# Fitting an antibody Fv to an Edwardsiella permease

How can one binder satisfy nonpolar side chains, exposed backbone and neighbouring charges of opposite sign? That is the problem posed by this site on a permease from Edwardsiella, where helices and loops meet. Covering nonpolar surface usually helps, but a polar group that loses its water needs a new partner.

The target sequence: MMTREERAMSRYDQGKQVFDYYTQQSKHHLSDEIGDVAPEIQRYIVEFVFGEIYARPGLSPGEKTLTAISALATLGSCEAELTANINNALNVAVAPKKILDTLIHLIPYAGLPRTLNAIRVAQRVFADRDITLPRPPASTRSHGAPDGE

The starting antibody Fv: VH: DVQLQESGPSLVKPSQTLSLTCSVTGDSDSSGEISWIRKFPGNRLEYMGYVFSKRNKVYNPSLKSRISITRDTSKNQYYLDLNSVTTEDTATYYCANILRGYWGQGTLVTVSA VL: DIVLTQSPATLSVTPGNSVSLSCRASQSVVYFLHWYQQKSHESPRLLIKYAYTLASGIPSRFSGSGSGTDFTLSINSVETEDFGMYFCQQMLVKPYTFGGGTKLEIK

This is the structural model for those sequences.
Amino acid sequence: MMTREERAMSRYDQGKQVFDYYTQQSKHHLSDEIGDVAPEIQRYIVEFVFGEIYARPGLSPGEKTLTAISALATLGSCEAELTANINNALNVAVAPKKILDTLIHLIPYAGLPRTLNAIRVAQRVFADRDITLPRPPASTRSHGAPDGE
Amino acid sequence: DVQLQESGPSLVKPSQTLSLTCSVTGDSDSSGEISWIRKFPGNRLEYMGYVFSKRNKVYNPSLKSRISITRDTSKNQYYLDLNSVTTEDTATYYCANILRGYWGQGTLVTVSA
Amino acid sequence: DIVLTQSPATLSVTPGNSVSLSCRASQSVVYFLHWYQQKSHESPRLLIKYAYTLASGIPSRFSGSGSGTDFTLSINSVETEDFGMYFCQQMLVKPYTFGGGTKLEIK
Repeated sequence: MMTREERAMSRYDQGKQVFDYYTQQSKHHLSDEIGDVAPEIQRYIVEFVFGEIYARPGLSPGEKTLTAISALATLGSCEAELTANINNALNVAVAPKKILDTLIHLIPYAGLPRTLNAIRVAQRVFADRDITLPRPPASTRSHGAPDGE
Repeated sequence: DVQLQESGPSLVKPSQTLSLTCSVTGDSDSSGEISWIRKFPGNRLEYMGYVFSKRNKVYNPSLKSRISITRDTSKNQYYLDLNSVTTEDTATYYCANILRGYWGQGTLVTVSA
Repeated sequence: DIVLTQSPATLSVTPGNSVSLSCRASQSVVYFLHWYQQKSHESPRLLIKYAYTLASGIPSRFSGSGSGTDFTLSINSVETEDFGMYFCQQMLVKPYTFGGGTKLEIK
């Protein structure tokens, strides 16, 4: 009889570890809600998305999250998943400024309205985490306006 | 260009709280994680935990009842408190941004009566 | 907890020769394994992240390979500055854990 350590982990168990690495028990993933209605969808997300696609070598975890964010922001109407993936990026140590710069880079391809919507999602996620980004420096003429800041 | 520096007492008595400060200089963008790691005599390393924000903290379960990691963003400082220490907590304590590769010099804390 | 077993515990090598250091995990960590160097009285220095990726400023004679449970750090043409302790670390499953280390010393 083999010990627990000698058995291969199931696809679900392996996927769950990768899933937990990215989500870090974040409430922005709807696993409980989806699991109640469509448990097979939760299994597909854990086993396939995280256990196979996210487990591939070649891209760092940060690069994978920025790729997902870029795709979701460009599609539009994916705010729940965009929220989840911005949180995943933060969880794997992608800097908030890098997330913002990634979204700005999408402007020539996705257009201003979709990009602005995505930036508003990022702002909400940052606010929820008490993240404050430094403001860009004012121009030279704007530096002569000490009113307030 | 980023520097991390641990500070705090080098000697703590059993049952007291060990309190250390990590100061970050040279890079004002401190949005990355700061972790605390300790090295015991005999070269064993233990990951203690990290803080990213008030809501995003991770503690090693073996320390969970005794450990608190906090930050002061205005001072760019991170704090480790370890309660109810014993001689088994004698170690060199580091603060680090692990994935960016920045580590402090470490501070030896001895727990003895 | 995921146990990381490093072998050998000590490795003696003549400078100029190549070596490989092993790290085995008690369960799969996929590619979420990092390698560190620590010399006497110094802080750990990140060498390899995510099994394969060379950290900034690390010489190309260092490389990493492996996935799942078996990982290798390779040093091609060891230099005198490379002697010291080497640790692997997994960062997939909490609590994150370190291996016991391999001491690389002059033969």

All structures and effects on binding here come from calculation, not experiment. H: and L: mark the binder's heavy and light chains, and target residues have no prefix. Numbering is sequential along each chain. Each mutant is made from, and compared with, the template, meaning the best design so far.

At the start, the light chain covers Q17, V18, Y21 and parts of the stretch from Y54 to K64. The heavy chain meets Q24, L90, A93, P96 and I131.

## CDR-H2 and the charges around R129

The first mutant, H:S53D, is predicted to bind better. Serine only grazes R129, whereas aspartate forms a salt bridge with it and rests against both R129 and I131. Its neighbours join in: H:K54 gains a hydrogen bond to the D128 backbone, and both H:K54 and H:R55 settle against R129. Charge pairing probably anchors this part of the loop. H:S53D enters the template.

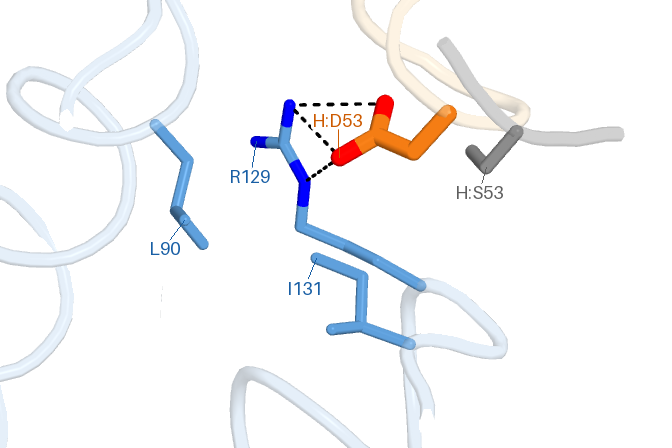
H:S53D beside L90, R129 and I131, with the old side chain gray, the new one orange and target residues blue. The close-ups each come from a single predicted structure, whose polar contacts are dashed; a bond that most other predictions lack is treated as absent in the text.

Next door, H:K54R is predicted to be damaging. Lysine bonds to the D128 backbone, lies along R129 and D130, and forms a salt bridge with D130. Arginine keeps only a faint contact with D130. The binder shifts, bringing H:L99 onto A93 but costing H:N56 its hydrogen bonds to the backbone of L90 and N91. Since the charge is unchanged, the shape of the charged group seems to matter. Lysine stays.

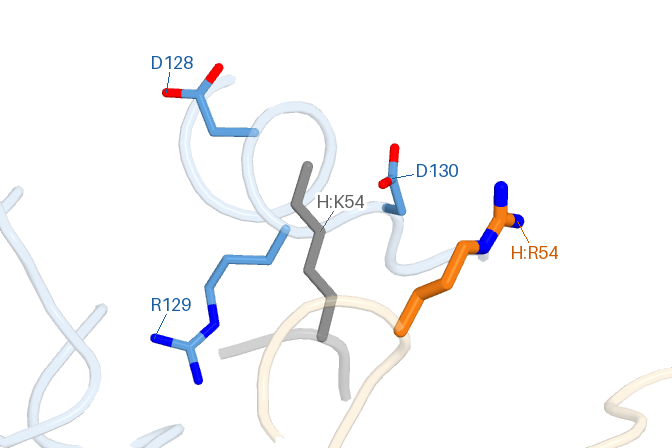
H:K54R with D128, R129 and D130.

## CDR-L1 and CDR-H1

The swap L:Y31R is strongly disfavored by the calculation. The tyrosine lies across A55, R56 and P57, and hydrogen-bonds to K64 and the backbone of Y54 and R56. The arginine mutant cannot be placed reliably, so its contacts are unknown. Plausibly, a flexible cation near R56 and K64 is a poor substitute for a flat ring with a hydroxyl. The template is unchanged.

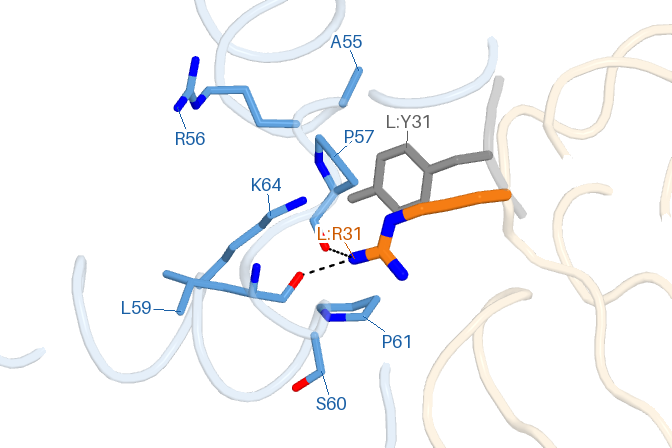
L:Y31R with target residues including A55, R56, P57 and K64.

In CDR-H1, H:D29P is predicted to bind worse. Aspartate has no lasting target contact, and proline merely brushes the terminal E149. However, the binder moves, and H:N56 again loses its bonds to L90 and N91. Proline restricts the backbone, so it may act by reshaping the loop. The swap is dropped.

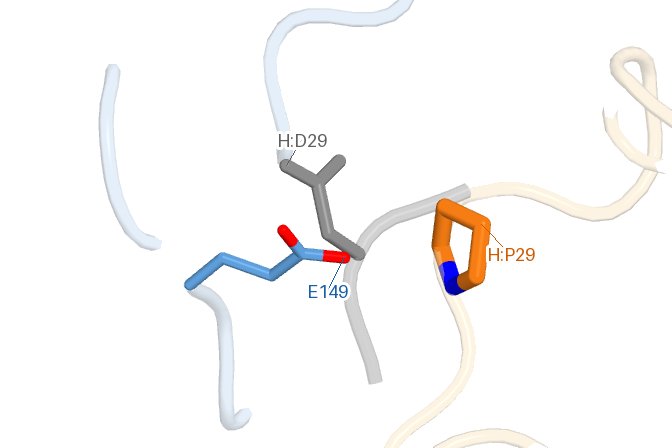
H:D29P near E149, with the old binder overlaid on the new pose.

Back in CDR-L1, L:F32H is predicted to be advantageous. Phenylalanine contacts Y21 and P61, while histidine keeps only Y21. Elsewhere, L:Y31 loses its bond to Y54, and H:D53 loses packing against R129 but keeps the salt bridge. A close approach between the positive H:R100 and K98 also disappears. Relief of that repulsion may help, though the contacts do not clearly explain the gain. L:F32H joins the template.

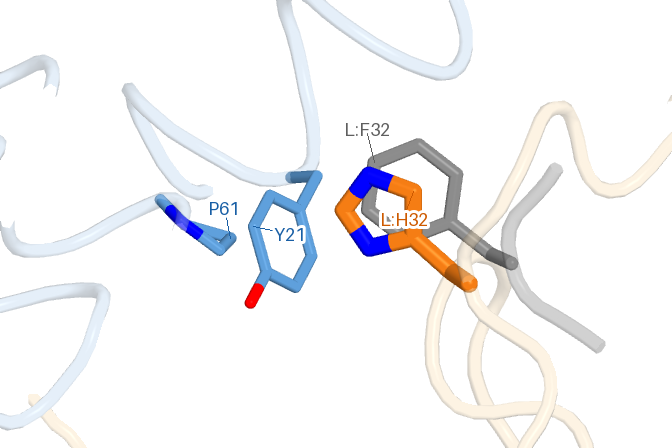
L:F32H with Y21 and P61.

## CDR-H2 and CDR-L3

The calculation disfavors H:D53G. Glycine gives up the salt bridge to R129 and the contact with I131. H:K54 also loses its D128 bond and R129 contact, and H:F52 leaves A93. New contacts from H:D29 to K97 and from H:R100 to the A93 backbone apparently cannot compensate. Aspartate has now outperformed both serine and glycine, which supports its role as an anchor, and it stays.

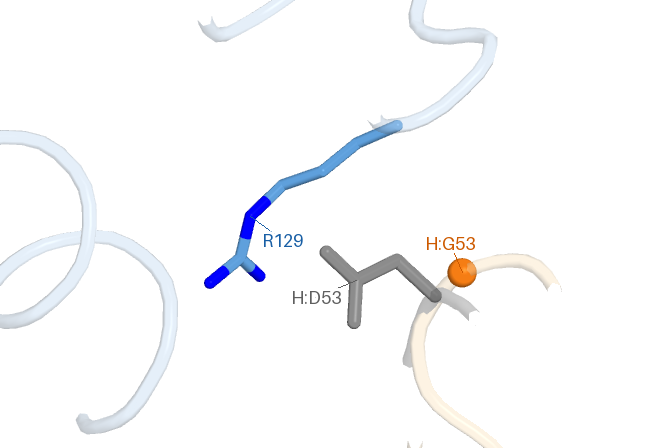
H:D53G near R129, with the old binder overlaid on the new pose.

The double mutant H:F52A with H:R55G is predicted to bind worse. Phenylalanine covers L90 and A93, and arginine lies against R129; neither small replacement holds a target contact. The binder repositions, with H:S31 reaching P96 and H:L99 reaching V92, while H:D53 leaves I131 and H:K54 loses its D130 salt bridge. Lost packing is a likely cause, but the two swaps cannot be separated. Neither is kept.

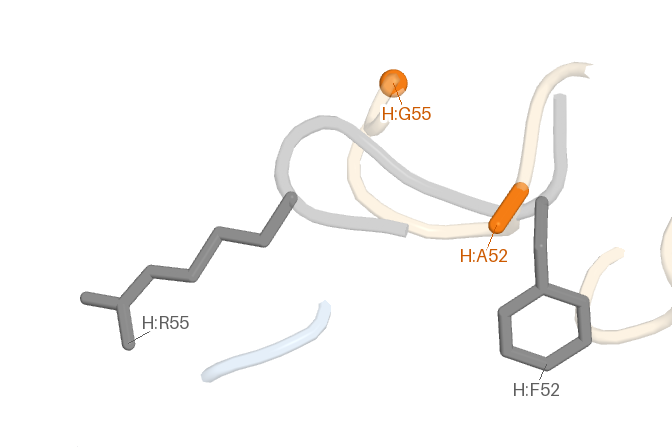
H:F52A and H:R55G, with the old binder overlaid on the new pose.

Combining H:D53G with L:K94R, in CDR-L3, is predicted to be very damaging. Lysine only skims Q24, whereas arginine presses against it and forms a hydrogen bond. Meanwhile, glycine again forfeits the R129 salt bridge, H:K54 loses its bridge to D130, and H:F52 leaves A93. H:D53G alone costs less, suggesting that the arginine adds harm in this pairing despite its new bond. Both are discarded.

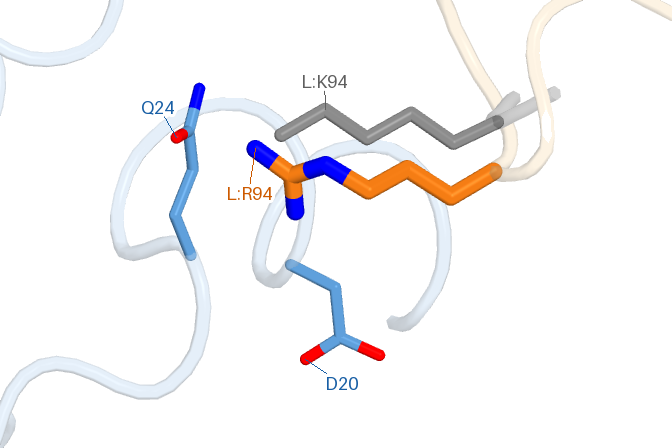
L:K94R with D20 and Q24.

The single mutant L:K94Y is predicted to bind far worse. Tyrosine loses even the slight contact with Q24. Over in the heavy chain, H:F52 parts from A93, and H:K54 from D128 and R129. The local change hardly explains so large a penalty, so the lysine may support CDR-H2 indirectly. It remains in the template.

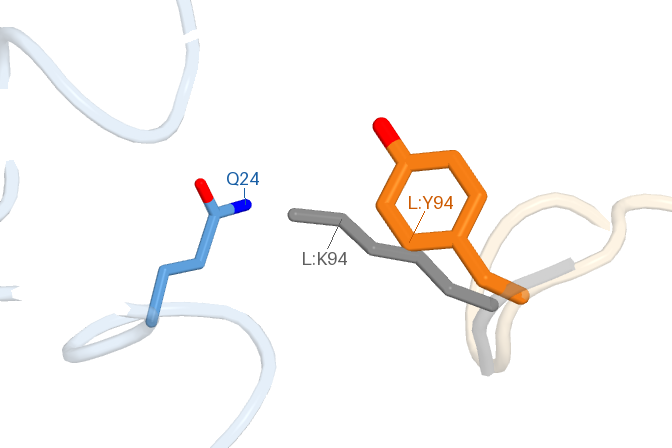
L:K94Y with Q24.

Reversing a charge with H:K54E is disfavored by the calculation. Glutamate retains none of lysine's contacts with D128, R129 and D130. H:R55 takes over the bond to the D128 backbone but leaves R129, while H:F52 loses A93 and H:D53 loses I131. Repulsion from D130 is plausible, yet arginine also does worse here, so the position probably needs both lysine's charge and its shape. Lysine is retained.

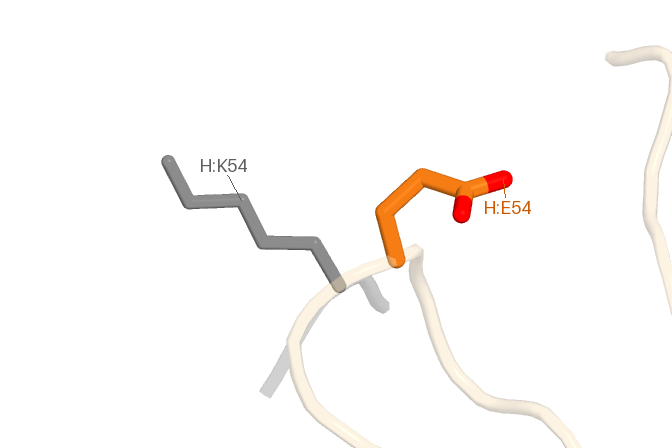
H:K54E, with the old binder overlaid on the new pose.

## The surface around A93 and its flanks

Together, H:E33L in CDR-H1 and H:R100S in CDR-H3 are favored by the calculation. Leucine sits against A93, as glutamate does, and neither arginine nor serine at H:100 holds a target contact. The contacts therefore leave the gain unexplained. Leucine may suit the methyl group of A93 better than a carboxylate does, and serine removes a charge with no target partner, but neither swap can be credited alone. Both enter the template.

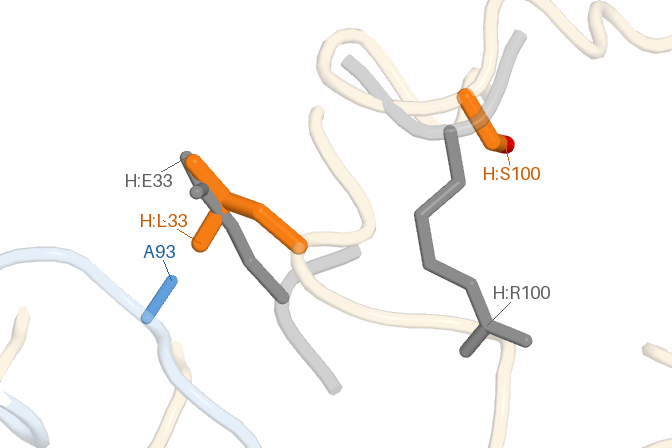
H:E33L and H:R100S with A93.

The mutant pairing H:F52W with L:Y50T, in CDR-L2, is predicted to bind much worse. Tryptophan meets P96 instead of L90 and A93, and threonine loses the tyrosine's contacts with S60 and P61. H:D53 also leaves I131, although L:L92 gains Q17 and L:K94 bonds to Q24. Too much bulk at one position, too little at the other, or both could be responsible. Neither swap is adopted.

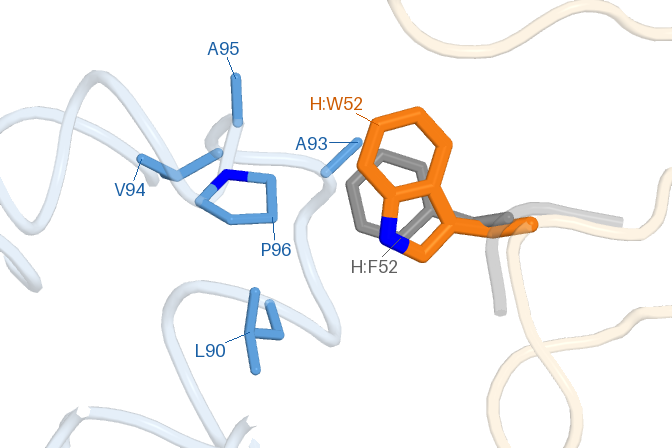
H:F52W with L90 and the stretch from A93 to P96.

In CDR-H1, H:S30I is predicted to be tolerated, with binding about the same. Serine has no stable target contact, and isoleucine just reaches A95. H:S31 gains a hydrogen bond to the A95 backbone, and the H:G32 backbone bonds to that of A93. These bonds may only repay the cost of displacing water. The template keeps serine.

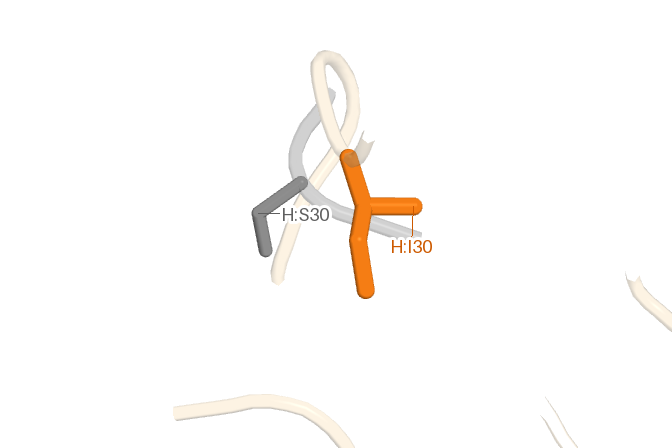
Close-up of H:S30I.

The neighbouring swap, H:S31N, is predicted to be neutral. In this template neither serine nor asparagine engages the target steadily, so there seems little to gain or lose. It is not carried forward.

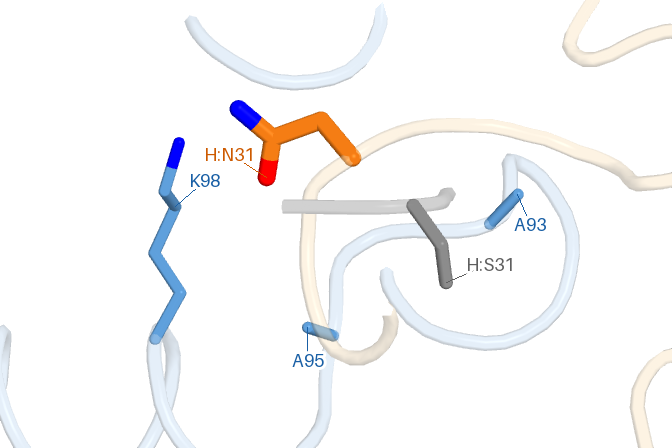
H:S31N with A93, A95 and K98, the old binder overlaid on the new pose.

Pairing H:F52A with L:M91D, in CDR-L3, leaves predicted binding essentially unchanged. Alanine loses the contacts with L90 and A93, while aspartate, like methionine, only grazes Y21. Either the phenyl ring is dispensable in this template or the second swap offsets its loss. The template stays as it is.

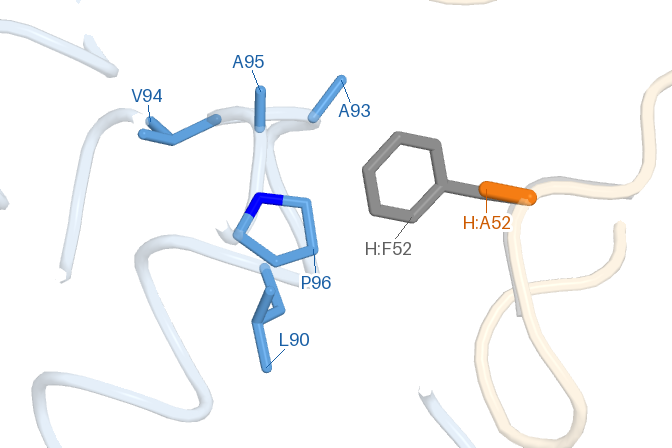
H:F52A with L90 and the stretch from A93 to P96.

At the start of CDR-H2, H:Y50T is predicted to be damaging. Tyrosine touches Q24 and N91 only lightly, and threonine holds neither. The binder shifts: H:F52 moves from L90 and A93 to Q24, H:D53 leaves I131, and L:Q27 and L:L92 pick up Q17. The tyrosine's bulk may position its neighbours, and it is kept.

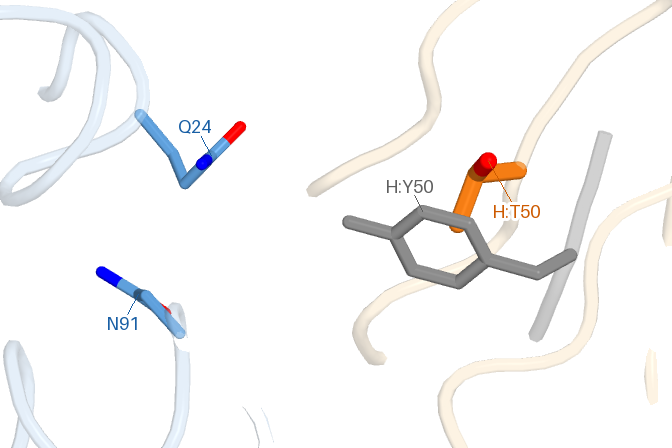
H:Y50T with Q24 and N91.

## The whole interface

The best design carries H:E33L, H:S53D, H:R100S and L:F32H. It is predicted to bind far better than the start, and its interface is modelled with confidence.

Its sequence: VH: DVQLQESGPSLVKPSQTLSLTCSVTGDSDSSGLISWIRKFPGNRLEYMGYVFDKRNKVYNPSLKSRISITRDTSKNQYYLDLNSVTTEDTATYYCANILSGYWGQGTLVTVSA VL: DIVLTQSPATLSVTPGNSVSLSCRASQSVVYHLHWYQQKSHESPRLLIKYAYTLASGIPSRFSGSGSGTDFTLSINSVETEDFGMYFCQQMLVKPYTFGGGTKLEIK

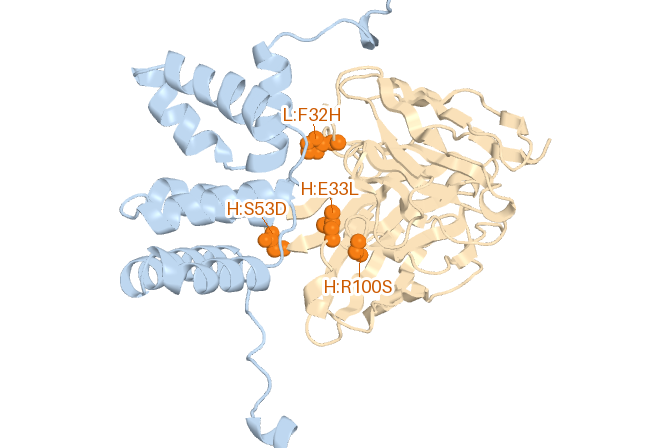
The final complex, with the target pale blue, the binder pale orange and side chains that differ from the start as orange spheres.

The predictions favor a CDR-H2 that matches the target's adjacent charges: aspartate at H:53 for R129, and lysine at H:54 for D130 and the D128 backbone. Beside them, H:N56 bonds to the backbone of L90 and N91. In the light chain, they favor tyrosine at L:31 for A55 to P57 and K64, and histidine over phenylalanine at L:32, against Y21. Leucine at H:33, against A93, is favored together with serine at H:100. The rings of H:F52 and L:Y50 add packing, though no mutant isolates their worth.

The calculations argue against removing the H:53 carboxylate, putting arginine or glutamate at H:54, or placing arginine at L:31. They also counsel against proline at H:29 and favor keeping H:Y50 and L:K94. These three positions make little direct contact, yet the swaps tried there come with lost CDR-H2 contacts and weaker predicted binding.